The target is a HEPN domain-containing protein from Nostocales.

Target sequence: MAIPFTDREMEKAWSQNLCAYKNSQETSRTNAHRLLLFYAVECGLKAILMKRKGHKRSDSCTDISECQHNINKLLDCLGAGGSLNLPEIFISEVFDTRNNKEERKLNSGQINQMWRYGGKVISIVTQKQKASDEDIENKLLAISKWIMGEIERL

Starting nanobody, numbered sequentially along the chain: QVQLVESGGGSVQAGGSLRLSCAASGYSIRTYLMAWFRQAPGKGDERVAVIGGLGFYKNYADSVKGRFTISQDNAKNTVYLQMNSLKPEDTALYYCASESLFTGSPGSYNWGQGTQVTVSS

Modelled complex:
Amino acid sequence: MAIPFTDREMEKAWSQNLCAYKNSQETSRTNAHRLLLFYAVECGLKAILMKRKGHKRSDSCTDISECQHNINKLLDCLGAGGSLNLPEIFISEVFDTRNNKEERKLNSGQINQMWRYGGKVISIVTQKQKASDEDIENKLLAISKWIMGEIERL
Amino acid sequence: QVQLVESGGGSVQAGGSLRLSCAASGYSIRTYLMAWFRQAPGKGDERVAVIGGLGFYKNYADSVKGRFTISQDNAKNTVYLQMNSLKPEDTALYYCASESLFTGSPGSYNWGQGTQVTVSS
């Protein structure tokens, strides 16, 4: 952790990014909007973690450095229960250097990379159930609701 | 049930000021994006100001930037719109609206009934 941030800065980032995501007036959302929601959730989970453990600085909280961007790990550390977990997903196949198709499976810590680099959700890994970016957005919104409830209790 | 009750409307001369209030009941405004809209005669609805995130996030329509200020008082569960340097074109029915931060669909507002603002030349 090169630069420390405070628990209050994390909470502010949660609030501002969530509201910016929600305040979009475009007819459809882009990956830029979805990144706002992802980072809102990440910051909100980290804020709760720091506040519960009494850490004022992110570099004092080893759970933050261990979890990085992995939303499910952050949820586990907070005892949020498995119903909020993000599923593993597939994005479109690519070809490797031998012209074989390569499936790309992403966990909850790689969703920000997908949206940053223009990827899109194709399916959930479990039985390759068809899914969309909106399905992941809705799960992140459910986590956001849980975050608000936790902040209100602090 | 969510209820939004506006107050503070009235008549004022151009250049004057008014402060609108929107009192919410049935829920905490902390979990919502709160907005002020206005509808002028012969025109569609315009969202003039938005507040959320415990007051950390604010946004304004270009037509009111620098003149209107949105704020909230979470203890009173109330949103305010301070309107300064009023112009005749600000004459409209002003109403507040709320939208849950936790739905994916934009523009799913719960609406108040409105308060009339009239700005005379």
């Amino acid at each position: 952790m090169a630069i420390p941030f405070t628990d209050r800065e994390m909470e502010k980032a949660w609030s501002q990014n969530l509201c910016a995501y929600k305040n979009s007036q475009e007819t459809s959302r882009t990956n830029a909007h979805r990144l706002l929601l992802f980072y809102a959730v990440e910051c909100g989970l980290k804020a709760i973690l720091m506040k519960r453990k009494g850490h004022k600085r992110s570099d004092s909280c080893t759970d933050i450095s261990e979890c990085q961007h992995n939303i499910n790990k952050l949820l586990d550390c907070l005892g949020a229960g498995g119903s909020l977990n993000l599923p593993e997903i597939f994005i479109s196949e690519v070809f490797d250097t031998r012209n074989n198709k390569e499936e790309r499976k992403l966990n909850s810590g790689q969703i920000n990379q997908m949206w940053r680099y223009g990827g899109k959700v194709i399916s959930i890994v479990t039985q390759k159930q068809k899914a969309s970016d909106e399905d992941i957005e809705n799960k992140l919104l459910a986590i956001s609701k849980w975050i608000m409830g936790e902040i209100e209790r602090l | 049930q969510v209820q939004l009750v506006e107050s503070g409307g009235g008549s004022v001369q151009a250049g004057g000021s008014l402060r609108l209030s929107c009192a919410a009941s049935g829920y905490s405004i902390r979990t919502y994006l709160m907005a002020w809209f206005r509808q002028a005669p012969g025109k569609g609805d315009e969202r003039v100001a938005v507040i959320g995130g415990l007051g950390f996030y604010k946004n304004y329509a270009d037509s009111v930037k620098g003149r209107f200020t949105i704020s909230q008082d979470n203890a009173k569960n109330t949103v305010y719109l301070q309107m300064n340097s009023l112009k005749p074109e600000d004459t409209a029915l002003y109403y507040c609206a709320s939208e849950s931060l936790f739905t994916g669909s934009p523009g799913s507002y719960n609406w108040g009934q409105g308060t009339q603002v009239t700005v005379s030349s």

All structures and outcomes described here come from a structure prediction model rather than from measurement, and real binding may differ.

## Step 1: Y57L and F102R

Y57L in CDR2 and F102R in CDR3 are evaluated together for their effect on binding, and the prediction is strongly unfavorable. In the starting design, Y57 lies against target C19, A20 and N23 and hydrogen-bonds to N23. F102 bridges two target helices, touching L18 on one and S144, K145 and M148 on the other.

The variant cannot be placed reliably on the target. Leucine lacks the ring and hydroxyl of tyrosine, while arginine brings a positive charge to a largely nonpolar patch beside target K145. Either could be responsible, and neither is kept.

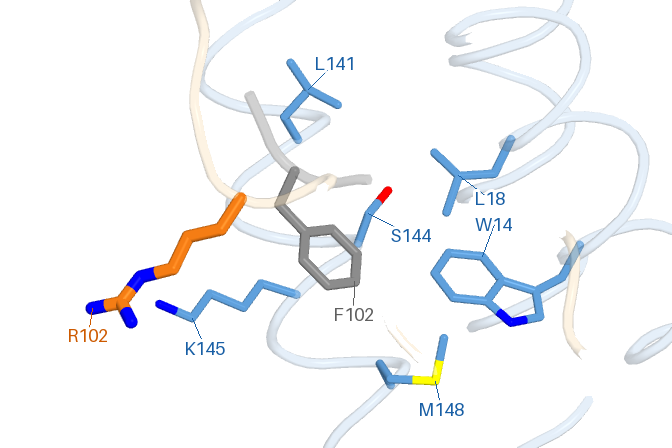
F102R, laid onto the earlier design's pose, with target W14, L18, L141, S144, K145 and M148; the old side chain is gray, the new one orange and the target's residues blue. These views use one predicted model apiece and draw its polar contacts as dashes; a bond that most other predictions lack is treated as absent in the text.

## Step 2: T103G

T103G, applied to CDR3, yields a binder predicted to be equivalent to the running best. T103 hydrogen-bonds to target K22 through both its backbone and its hydroxyl, and glycine retains only the backbone bond. The hydroxyl therefore seems to add little, perhaps because E99, S100 and L101 of the binder already engage that lysine. With nothing gained, T103 stays.

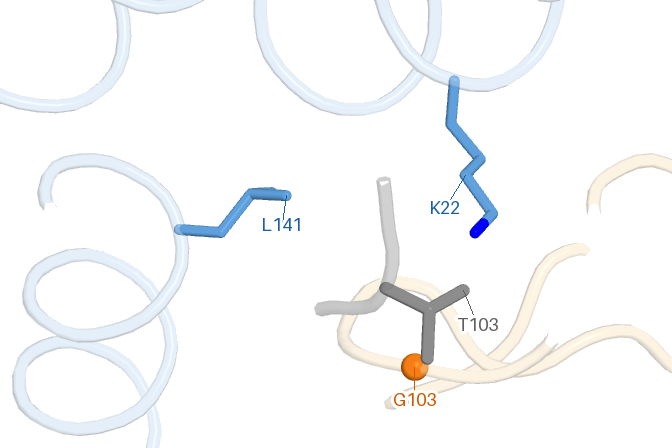
T103G with target K22 and L141.

## Step 3: T103I

As far as binding the target goes, T103I is predicted to be neutral. Isoleucine also gives up the side-chain hydrogen bond to target K22 and preserves the backbone one. Elsewhere, the backbone of binder G53 picks up a hydrogen bond to target S15. Since glycine, threonine and isoleucine fare alike, position 103 appears to contribute mainly through its main chain. The running best is unchanged.

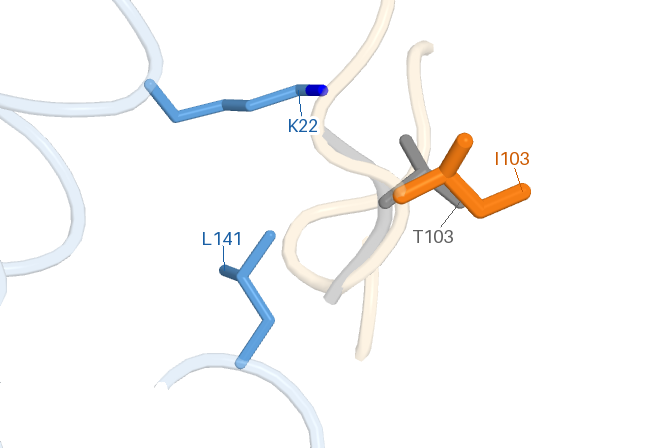
T103I with target K22 and L141.

## Step 4: L101A

For L101A in CDR3, the computed effect on binding is strongly unfavorable. L101 rests on target L18, C19 and K22, which form a patch along one helical face. With alanine in its place, the model finds no dependable arrangement for the complex. A methyl group probably cannot cover the surface that leucine buries, which marks L101 as a likely hydrophobic anchor. The mutation is dropped.

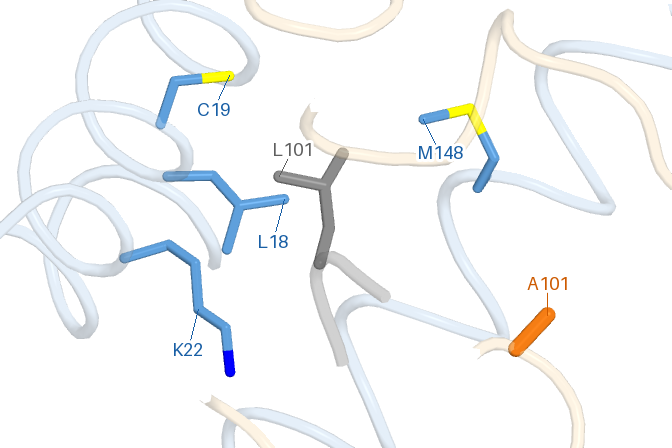
L101A, laid onto the earlier design's pose, with target L18, C19, K22 and M148.

## Step 5: S100D

S100D, applied to CDR3, yields a binder predicted to hold the target more tightly. Serine and aspartate make the same backbone hydrogen bond to target K22, so direct contacts do not explain the gain. The added negative charge may complement the lysine from a distance, or aspartate may steady the loop. This variant becomes the running best.

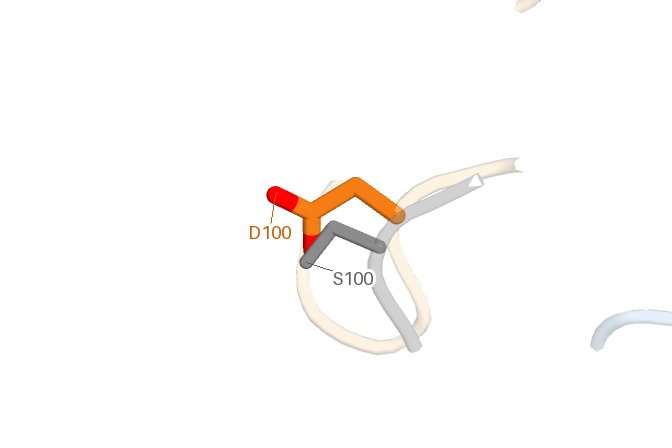
S100D, with no target residue close enough to be drawn.

## Step 6: R30F

For predicted binding, R30F in CDR1 is detrimental. In the running best, R30 forms a salt bridge with target E152. Phenylalanine lies against E152 and M148 instead, but offers the carboxylate no countercharge. The new nonpolar contact apparently fails to repay the lost ion pair, and R30 is retained.

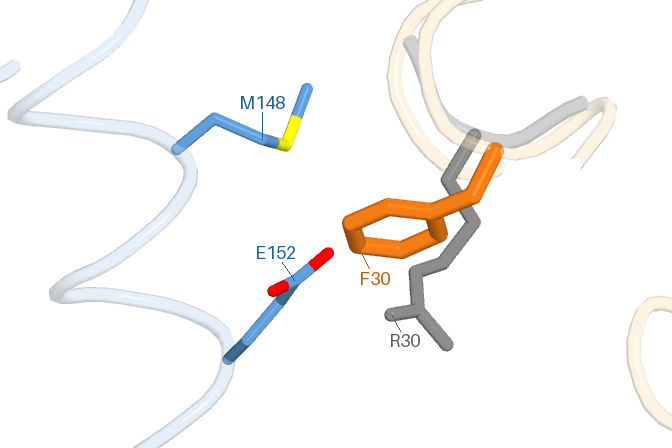
R30F with target M148 and E152.

## Step 7: V50N and L101P

V50N in CDR2 and L101P in CDR3 are assessed as a pair, and the predicted effect is strongly unfavorable. Before the change, V50 only grazes target N23, whereas L101 covers target L18, C19 and K22. Afterward, the position of the binder is too uncertain to assign contacts.

Proline shortens the side chain and constrains the backbone in the stretch that holds K22. Given the result with alanine, losing L101 is a plausible cause, although a polar residue at position 50 may also contribute. Both mutations are discarded.

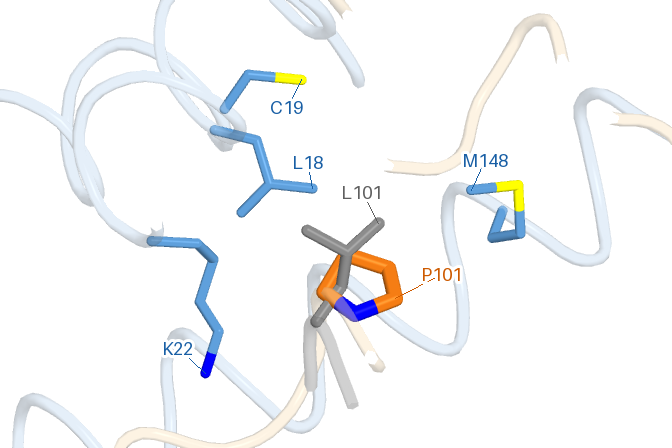
L101P with target L18, C19, K22 and M148.

## Step 8: F102M

F102M yields a much looser binder in the prediction. Methionine touches the same target residues as phenylalanine, namely L18, S144, K145 and M148, and binder T31 even gains contact with M148. The contacts alone thus do not account for the loss. A flat, rigid ring may fill the space between the helices better than a flexible chain, so that hydrophobicity by itself is insufficient. F102 stays.

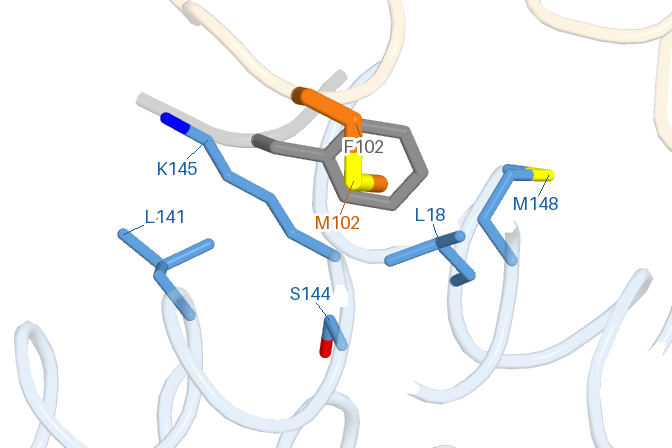
F102M with target L18, L141, S144, K145 and M148.

## Step 9: V50L and D100E

As far as modelled binding goes, V50L combined with D100E is neutral. The longer leucine turns a marginal contact with target N23 into proper packing. Glutamate preserves the negative charge at position 100, but the backbone hydrogen bond to target K22 fades to a glancing contact. A gain and a loss may cancel, or both changes may matter little. The running best keeps V50 and D100.

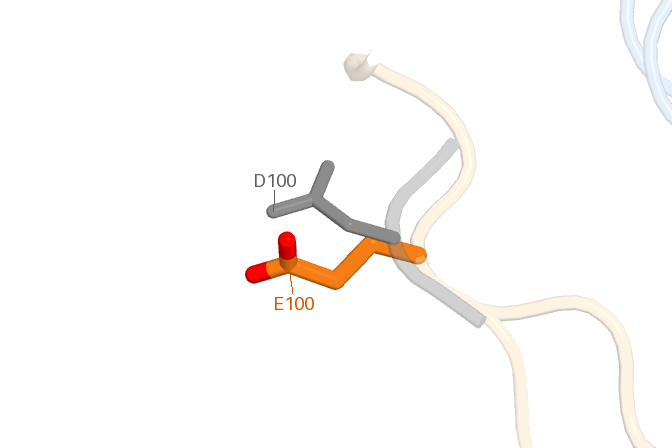
D100E, with no target residue near enough to be drawn.

## Step 10: L33Q and T103Y

When L33Q in CDR1 and T103Y in CDR3 are evaluated together, the prediction is strongly unfavorable. L33 sits against target C19, K22 and N23, next to the patch that binder L101 covers, and T103 supplies its backbone bond to K22. The variant has no trustworthy docked structure.

Position 103 has tolerated other residues, which casts suspicion on the polar amide introduced at position 33. Tyrosine is bulkier than anything tried at 103, however, so the cause remains open. Neither mutation is carried forward.

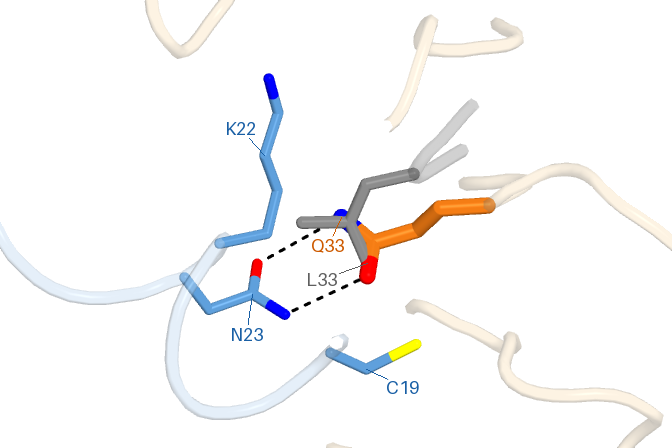
L33Q with target C19, K22 and N23.

## Step 11: V50L and G53L

V50L and G53L, both in CDR2, yield a binder expected to be looser than the running best. L50 again packs against target N23. L53 reaches target W14, S15, L18 and C19, but the backbone hydrogen bond from G53 to S15 disappears, and binder L33 loses touch with N23.

Because V50L was part of a neutral pair earlier, G53L is the likelier cause. Glycine may let the loop approach the helix closely, in a way that a side chain disturbs. The pair is set aside.

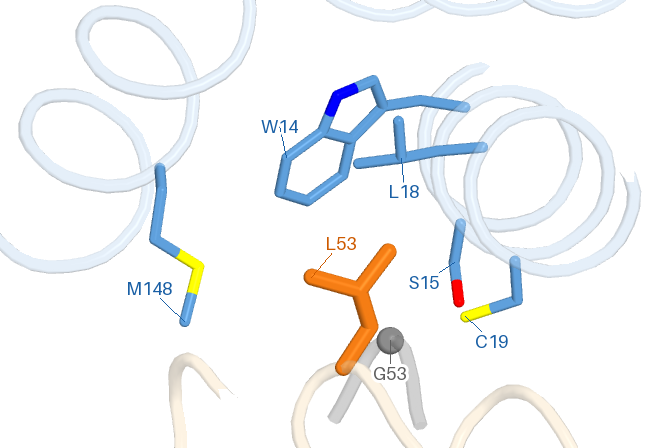
G53L with target W14, S15, L18, C19 and M148.

## Step 12: G53Q and L101I

In terms of predicted binding, G53Q with L101I is detrimental. Q53 keeps the backbone bond to target S15 and adds packing against W14, S15 and M148, while I101 touches L18, C19 and K22 just as leucine does. On the binder, T31 gains contact with target M148 and L54 with target E11 and W14, but L33 loses target N23 and Y57 loses target A20.

This redistribution suggests that the binder shifts along the helix. Bulk at position 53 or the different branching of isoleucine could be at fault, and neither mutation is kept.

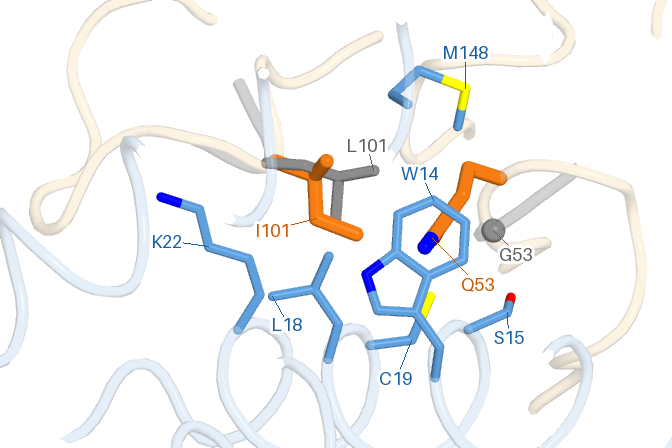
L101I and G53Q with target W14, S15, L18, C19, K22 and M148.

## Step 13: Y57R and F102L

Y57R and F102L are tested jointly, and the computed verdict is strongly unfavorable. In the running best, Y57 spans target Q16, C19, A20 and N23 and hydrogen-bonds to N23, while F102 occupies its site among target L18, S144, K145 and M148. With both rings gone, the model cannot settle on a binding mode. The result agrees with the need for a ring suggested by F102M, but the share of Y57R cannot be separated. Both aromatic residues stay.

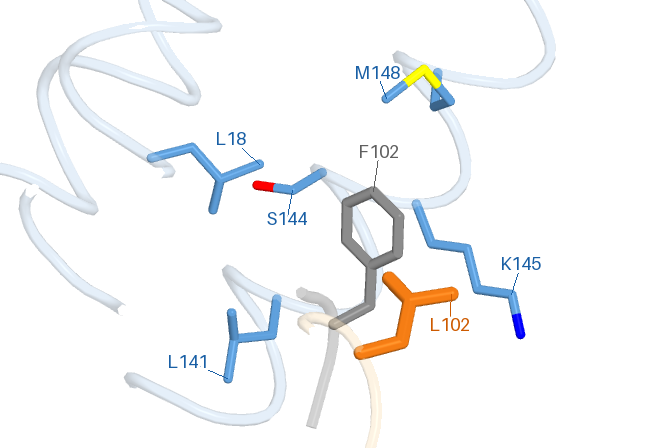
F102L, laid onto the earlier design's pose, with target L18, L141, S144, K145 and M148.

## Step 14: G104S and P106I

G104S and P106I, applied to CDR3, yield a tighter binder in the prediction. G104 merely brushes target K22, R29, N138 and L141, and P106 has no consistent contact. S104 now hydrogen-bonds to target E134 and N138, packs against E134 and binds R29 through its backbone. I106 lies against S28 and R29 in a target loop, and binder S105 gains a backbone bond to target K22.

A small hydroxyl group suits this polar border, and removing proline may free the loop to settle against it. The credit belongs to the pair, which enters the running best.

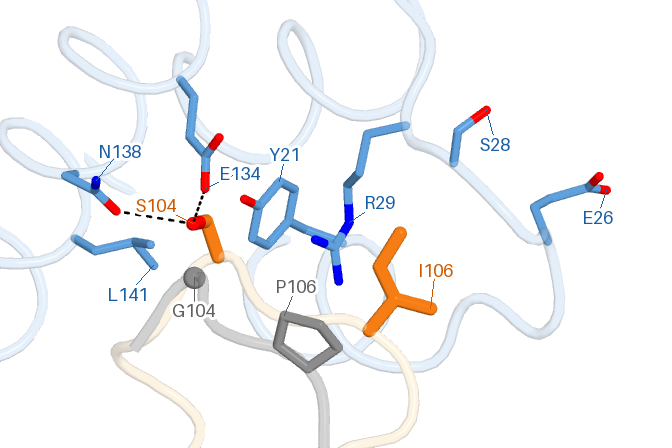
G104S and P106I with target Y21, E26, S28, R29, E134, N138 and L141.

## Step 15: F56L and S104T

As far as binding goes, F56L in CDR2 together with S104T in CDR3 is expected to be beneficial. F56 touches target E11, K12 and S15 and makes a backbone hydrogen bond to Q16, whereas leucine retains only the contacts with E11 and S15. Its neighbor L54, however, gains packing against target W14 and E152.

T104 keeps the bonds to target R29 and E134, gives up the one to N138 and extends its packing to E137. Binder S105 adds a side-chain bond to target K22. The benefit may come from a better seated CDR2, from the extra methyl group of threonine, or from both. The two mutations are carried forward.

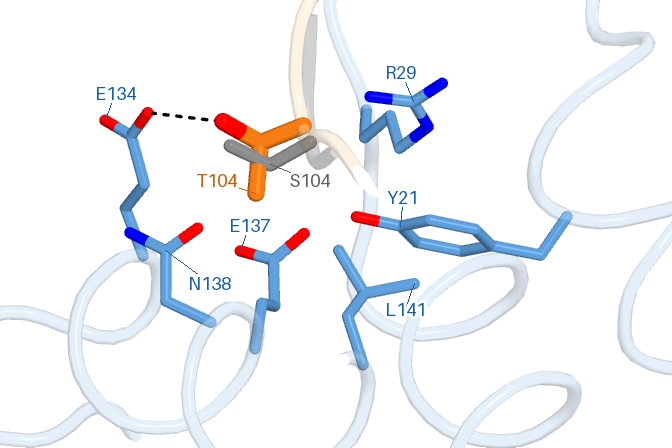
S104T with target Y21, R29, E134, E137, N138 and L141.

## Step 16: Y57F

Y57F is evaluated on its own, and the predicted effect on binding is neutral. Phenylalanine preserves the packing against target Q16, C19 and N23 but cannot hydrogen-bond to N23. The ring therefore seems to provide most of what this position contributes. The running best retains Y57.

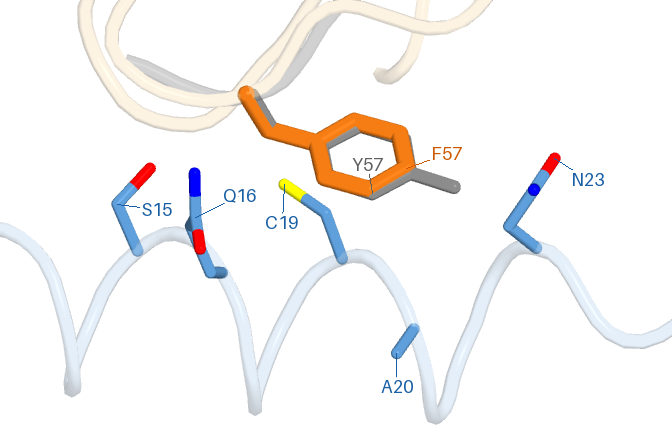
Y57F with target S15, Q16, C19, A20 and N23.

## The resulting design

The best design overall comes from step 15 and differs from the start by F56L, S100D, G104T and P106I. It is predicted to bind far better than the starting nanobody, and its interface is modelled with confidence.

Final sequence: QVQLVESGGGSVQAGGSLRLSCAASGYSIRTYLMAWFRQAPGKGDERVAVIGGLGLYKNYADSVKGRFTISQDNAKNTVYLQMNSLKPEDTALYYCASEDLFTTSIGSYNWGQGTQVTVSS

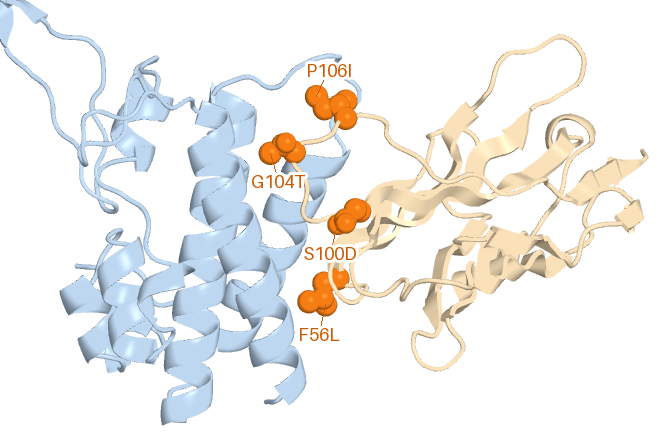
The whole final complex, with the target pale blue, the binder pale orange and the side chains that differ from the start as orange spheres.

## What this target wants from a binder

The predictions favor a closely fitted hydrophobic core, with leucine at binder position 101 over target L18, C19 and K22, and phenylalanine at 102 between target L18 and M148. Binder L33 and an aromatic ring at 57 flank this core, although their replacement by glutamine or by nonaromatic residues is seen only in pairs. Glycine at 53 lets the binder's CDR2 lie near target S15, and leucines at 54 and 56 extend the contact toward target W14 and E11.

Around the core, the predictions favor complementary polar groups. Binder R30 pairs with target E152, and binder R47 hydrogen-bonds to target N23. Target K22 is held by a salt bridge from binder E99 and by the CDR3 backbone, with aspartate preferred to serine at 100. A small hydroxyl-bearing residue at 104, together with isoleucine at 106, reaches target E134 and the loop at S28 and R29.

The hydroxyls of binder Y57 and T103 appear dispensable. The models argue against shrinking L101, removing the ring of F102 or trading the charge of R30 for nonpolar contact, and less conclusively against adding bulk at position 53.